Designing a minibinder against a bacterial Rrf2 regulator

The target is a bacterial transcriptional regulator of the Rrf2 family, and the sequence used here may represent just one domain of it. Its binding site is a mostly helical surface with adjoining loops, mixing hydrophobic, polar and charged side chains.

Target sequence: MGLSSRVKYALLALLELASHPASAPPLTIGEITGRQAIPDRYLEQILTSLRRGGIVQSQRGSRGGYTLAREAWQVTLLEIVVLVDGDRKETESNETPTIERDIVREIWEQASGQAQAVLGRYTLQNLVQKRDARKQKNPMYYI

The starting binder has 94 residues: SKKRKKLINSFKGAKINVKALAKLAKFVLKSGNIEALEAVEQVLEQALAMLEQFKAAVEANAGDDEELKKIEKGVKKLKKAVKKMIKKLRKAQQ

The binder's first two helices lie across target residues that include W73, Q74, L78 and the stretch from E109 to R121. All structures and binding effects described here are computed predictions, not laboratory measurements. Each design adds mutations to the working design, meaning the best binder so far, and is compared with it.

What happens with N33D, in a binder loop where asparagine grazes target Q110? The predicted effect is negative, and the model cannot place the binder reliably. The new charge may be unwelcome near the target's acidic E106 and E109.

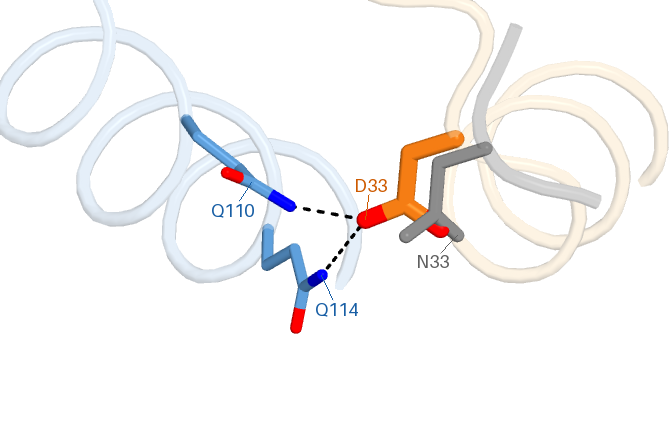
N33D beside target Q110 and Q114, with the old side chain gray, the new one orange and target residues blue. Only one of the repeated predictions is pictured each time, with dashes for its possible hydrogen bonds; the text follows the consensus of the predictions, so the two can differ.

How does N9F+A39I+Q53K fare? Binder N9 rests against target G54 and R70, A39 brushes target A117, and Q53 leans on target W73. This design is expected to be a much weaker binder, with no dependable binding geometry. Two positions gain bulk, so crowding is plausible, but no single mutation can be blamed.

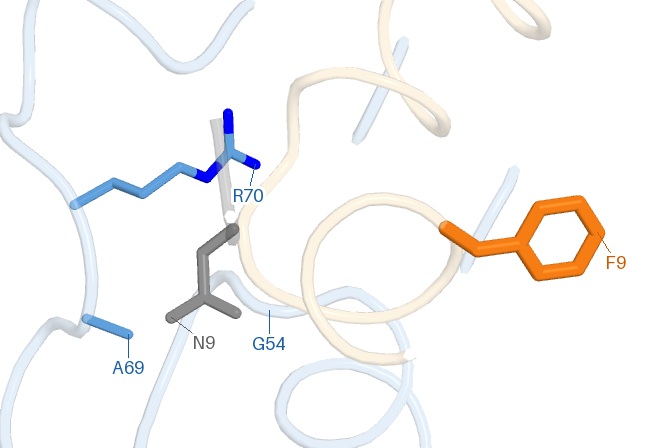
N9F near target G54, A69 and R70, overlaid on the earlier design's pose.

What about E35D+V43A+Q53R, all in the second helix? Binder E35 has no consistent partner, V43 meets target A117, G120 and R121, and Q53 touches target W73. The calculation favors this combination, which becomes the working design. Binder A43 keeps target A117 and G120, R53 stays on the tryptophan, and D35 remains unengaged. Binder A36 and Q42 gain contacts with target Q114 and R121, respectively, while binder Q46 loses a hydrogen bond to the R121 backbone. The smaller alanine may let the helices settle together, though its contribution is not isolated.

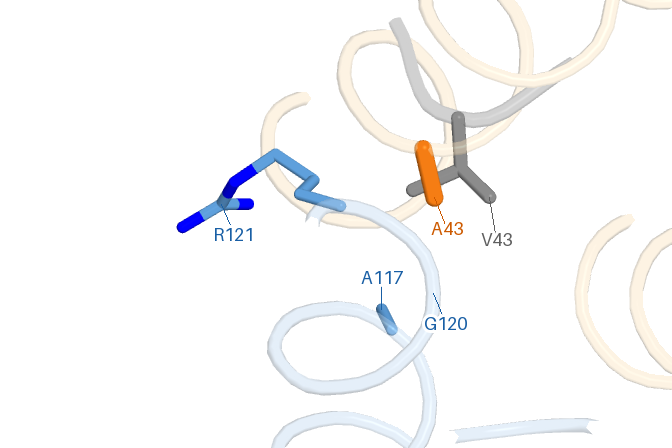
V43A facing target A117, G120 and R121.

Consider A20D+A39Y+R53A. Binder A20 sits against target L78, A39 skims target A117 and R121, and R53 lies on target W73. Which way does the prediction move? It falls far below the working design, and the binder's placement becomes uncertain. Burying a charge against leucine, crowding a helix and uncovering the tryptophan could each contribute.

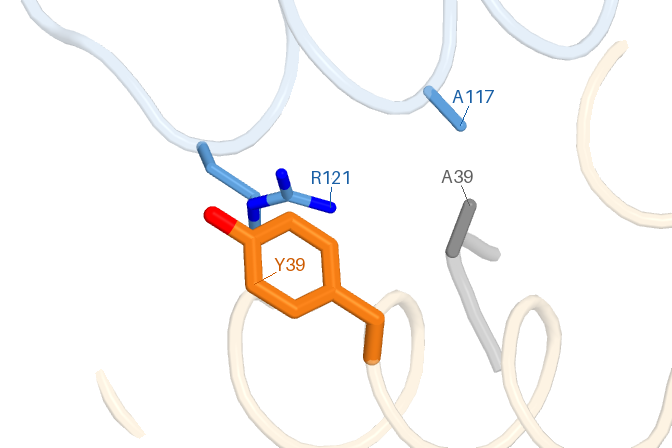
A39Y near target A117 and R121, overlaid on the earlier design's pose.

What does N33D do in the current binder, where the asparagine lightly touches target Q110 and Q114? It is predicted to be harmful. The aspartate forms a hydrogen bond with target Q110, but this apparently does not repay the cost of a charge there.

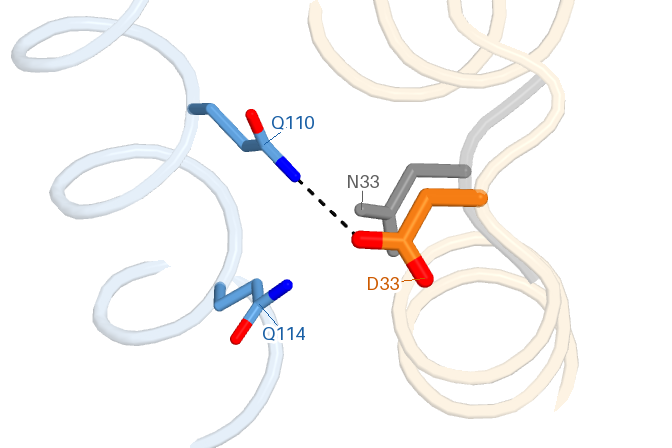
N33D alongside target Q110 and Q114.

Binder Q42 lies against target R121 and hydrogen bonds to it, so what follows from Q42E? The design scores below the working design. The glutamate keeps the contact and forms a salt bridge, so the contacts alone do not explain the decline. One possibility is that the ion pair fails to offset the water stripped from the charges.

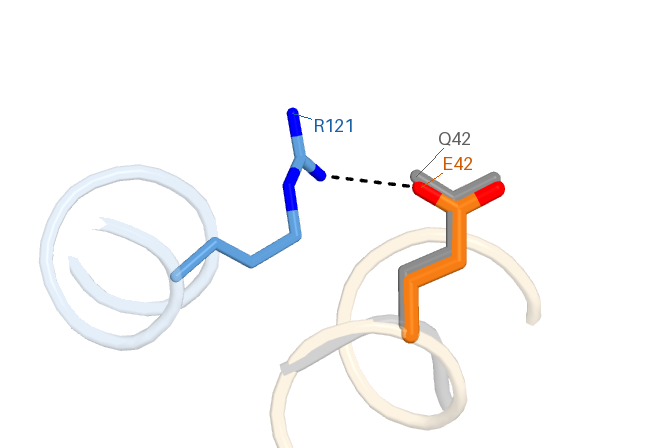
Q42E next to target R121.

One turn along, binder Q46 also rests on target R121. What is the effect of Q46F? This is expected to be a much stronger binder, and it becomes the working design. The ring contacts target R121 and T123, although binder Q42 no longer nestles against that arginine and A43 loses target G120. A flat aromatic face probably covers the arginine's long side chain better than glutamine does.

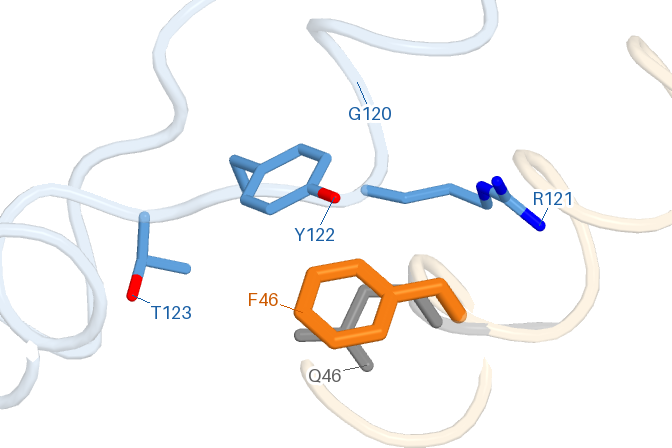
Q46F with target G120, R121, Y122 and T123.

Where does S10K+F27P+A39S lead? Binder S10 hydrogen bonds to target Q74, F27 lies across target E109 and Q110, and A39 just reaches target A117. The calculation strongly disfavors it and finds no trustworthy arrangement. Proline is a natural suspect, since it removes the ring and tends to disrupt helices, but the other mutations may share responsibility.

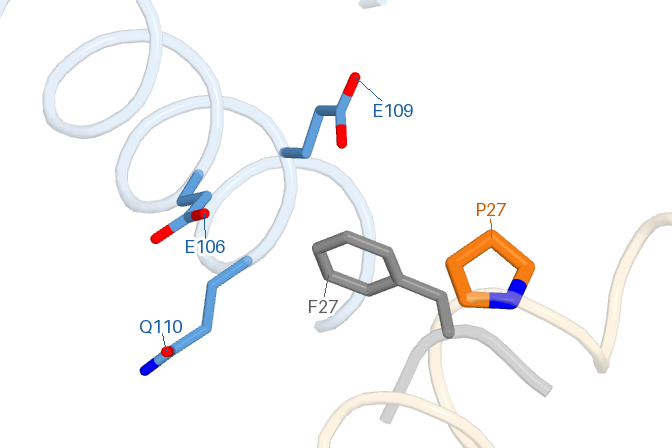
F27P near target E106, E109 and Q110, overlaid on the earlier design's pose.

And S10A+F46Y+M50E? Binder S10 bonds to target Q74, F46 covers target R121 and T123, and M50 spans target Q74, T76 and T123. The predicted effect is strongly negative, leaving the docking unresolved. A hydroxyl and a charge may be hard to accommodate where two neighboring nonpolar side chains sat.

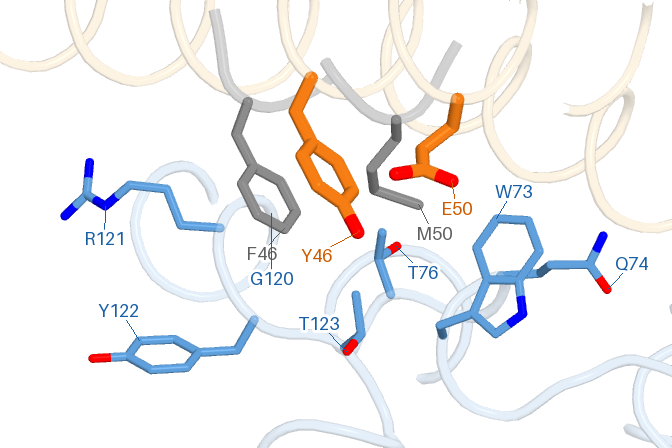
M50E and F46Y among target W73, Q74, T76 and G120 through T123.

With F46 in place, binder Q42 still hydrogen bonds to target R121. How does Q42E perform in this setting? It is predicted to be very harmful. Glutamate again touches the arginine and forms a salt bridge, a reminder that an attractive charge pair need not improve a design.

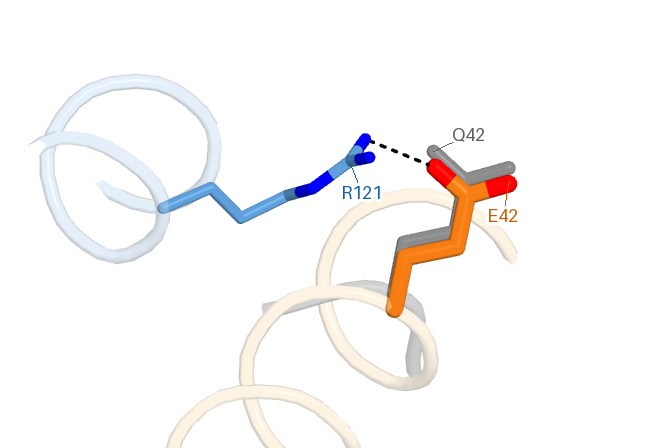
Q42E and target R121.

In the first helix, binder L21 meets target L78. What comes of L21F? The result is expected to be a weaker binder. The ring keeps target L78 and reaches G120, which binder F46 now also touches. However, binder F27 loses target Q110 and M50 loses target T123, suggesting that the extra bulk shifts the fit elsewhere.

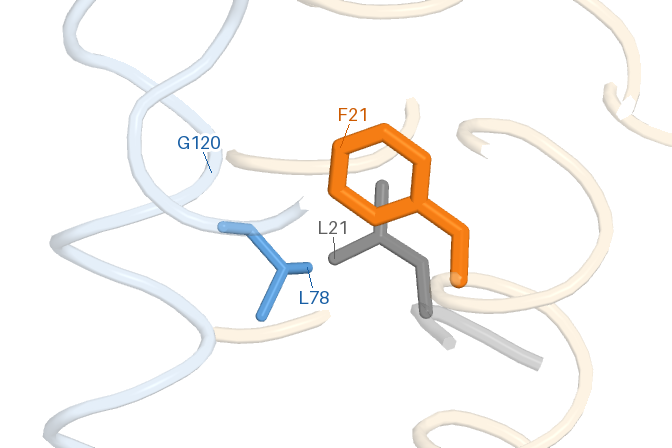
L21F near target L78 and G120.

How about Q42E+F46S+R53I? Binder Q42 and F46 both engage target R121, F46 also meets target T123, and R53 contacts target W73. This design scores far below the working design and cannot be positioned with confidence. Q42E was already unfavorable alone, and losing the aromatic ring probably adds to the damage.

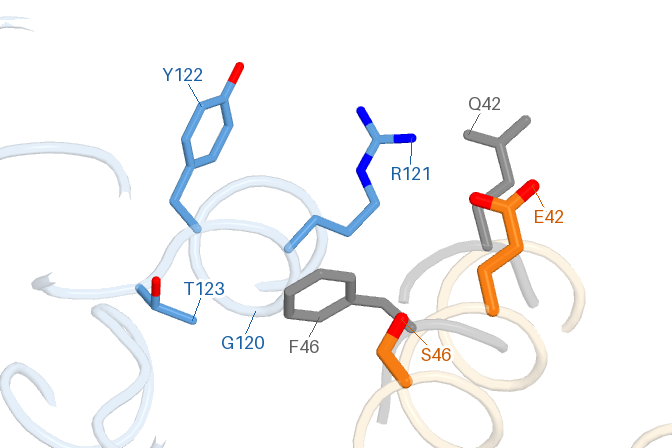
F46S and Q42E near target G120 through T123, overlaid on the earlier design's pose.

Binder L24 fits against target G113 and Q116. What would L24W do? The calculation heavily disfavors it, and no reliable complex emerges. Leucine lies close to the target helix at this glycine, so tryptophan probably has too little room.

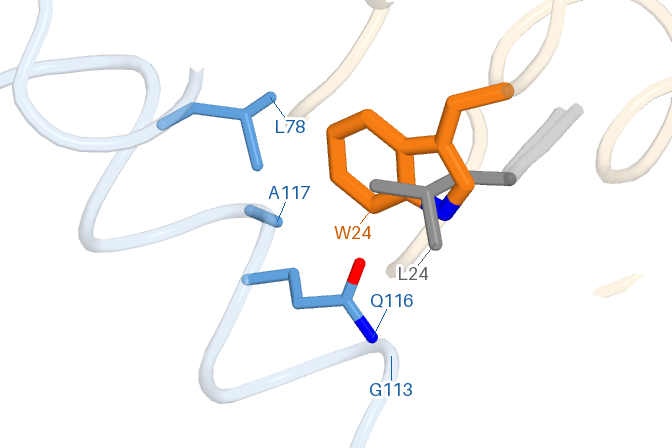
L24W near target L78, G113, Q116 and A117, overlaid on the earlier design's pose.

What is the verdict on A39L+A43G+F54E? Binder A39 grazes target A117, A43 sits against it, and F54 brushes target W73 and Q74. A much weaker binder is expected, with its orientation in doubt. Glycine may loosen the helix, leucine may crowd it, and glutamate may disturb the binder's own hydrophobic packing.

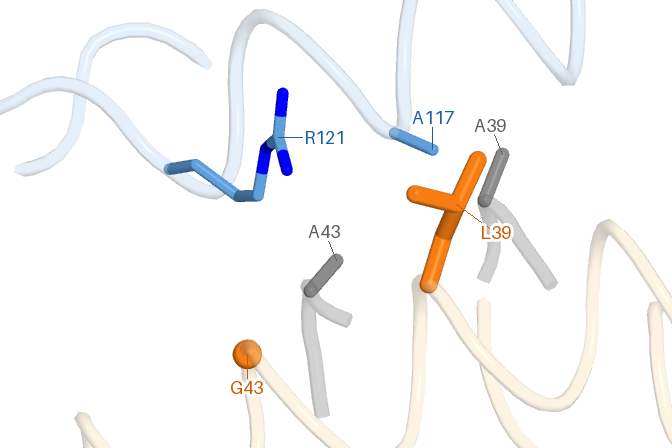
A39L and A43G near target A117 and R121, overlaid on the earlier design's pose.

Binder A57, in the second helix, makes no lasting contact with the target. What does A57L bring? It is predicted to be helpful and joins the working design. Leucine only skims target W73 and Q74, while binder L24 regains target A117 and Q42 settles back against target R121. The benefit may come from steadying the overall fit as much as from direct contact.

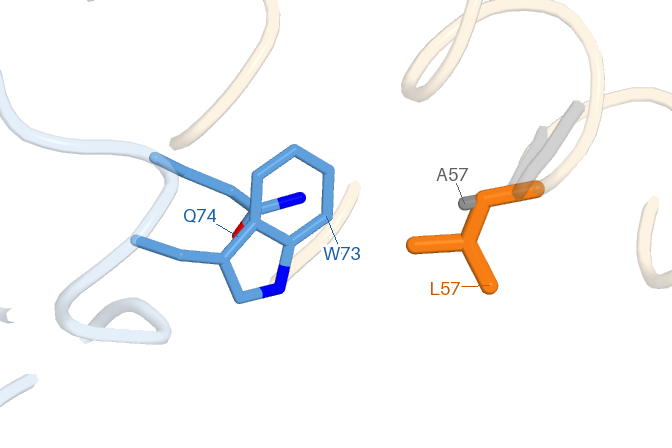
A57L beside target W73 and Q74.

How does N17T+N33D+M50R compare? Binder N17 hydrogen bonds to target T76, N33 rests on target Q110, and M50 meets target Q74, T76 and T123. The predicted effect is negative. Threonine preserves the bond, but aspartate only grazes target Q110 and Q114. Arginine bonds to the backbone of target G120 and keeps T123 while giving up Q74 and T76. Binder S10 gains target R70, and F46 loses target T123. The lost packing may outweigh these gains.

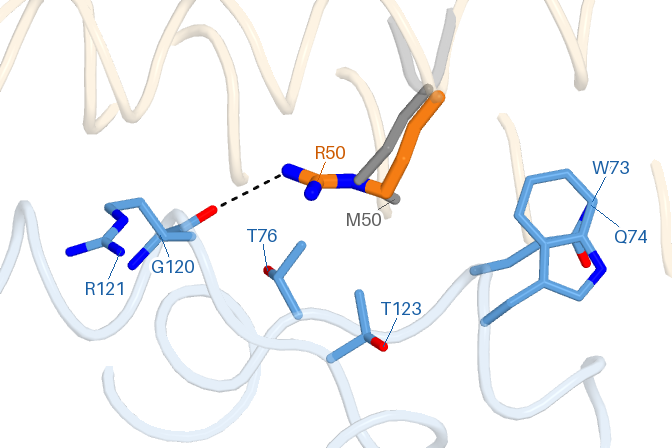
M50R among target W73, Q74, T76, G120, R121 and T123.

What happens with S10A alone, at the serine that hydrogen bonds to target Q74? It is predicted to be harmless but scores about the same, so the working design stays. Alanine lightly touches target R70 and Q74, and binder L24, Q42 and M50 each shed a contact. The hydrogen bond seems dispensable, which points toward the other mutations in S10A+F46Y+M50E as the cause of its decline.

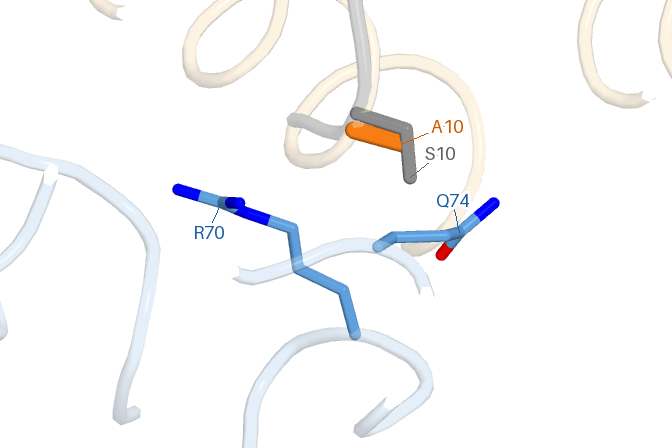
S10A near target R70 and Q74.

What of M50R by itself, replacing the methionine that lies over target Q74, T76 and T123? The calculation strongly disfavors it. Arginine bonds to the backbone of target G120 but loses methionine's packing, probably a poor trade. The contacts do not clearly explain why it costs more alone than in the triple mutant.

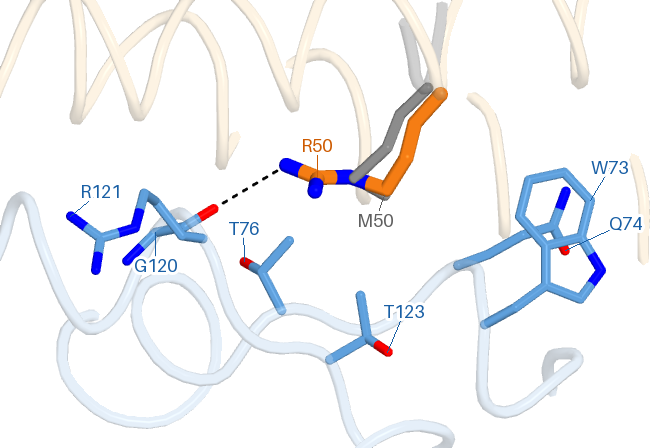
M50R with target W73, Q74, T76, G120, R121 and T123.

The best design overall carries E35D+V43A+Q46F+Q53R+A57L. It is expected to be a much stronger binder than the start, and its interface is modelled with confidence.

Final sequence: SKKRKKLINSFKGAKINVKALAKLAKFVLKSGNIDALEAVEQALEFALAMLERFKALVEANAGDDEELKKIEKGVKKLKKAVKKMIKKLRKAQQ

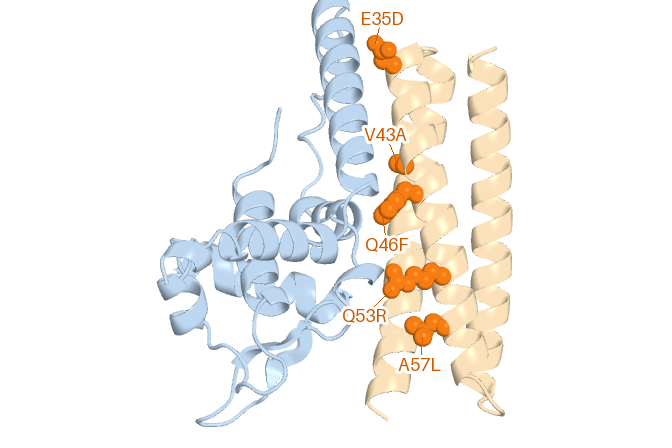
The final complex, with the target pale blue, the binder pale orange and side chains that differ from the start as orange spheres.

The predictions favor a closely fitted, largely nonpolar interface. On the binder's first helix, I16 covers target E79, V82 and L83, A20 and L21 meet target L78, L24 lies along target G113, Q116 and A117, and F27 covers target E109 and Q110. Leucine is preferred to the aromatics tried at 21 and 24. Binder K6 pairs with target E71 and N17 bonds to target T76, though neither was tested alone, while the bond from binder S10 appears optional.

On the second helix, the clearest preference is for phenylalanine at 46, against target R121 and T123. The calculations also favor neutral glutamine at 42, methionine at 50 and leucine at 57. Alanine at 43 and arginine at 53 have support only as part of a combination, and alanine is the cautious choice at 39, where every replacement came in a poorly scoring group. They argue against acidic residues at binder positions 33 and 42 and arginine at 50, even when these offer a new hydrogen bond or salt bridge.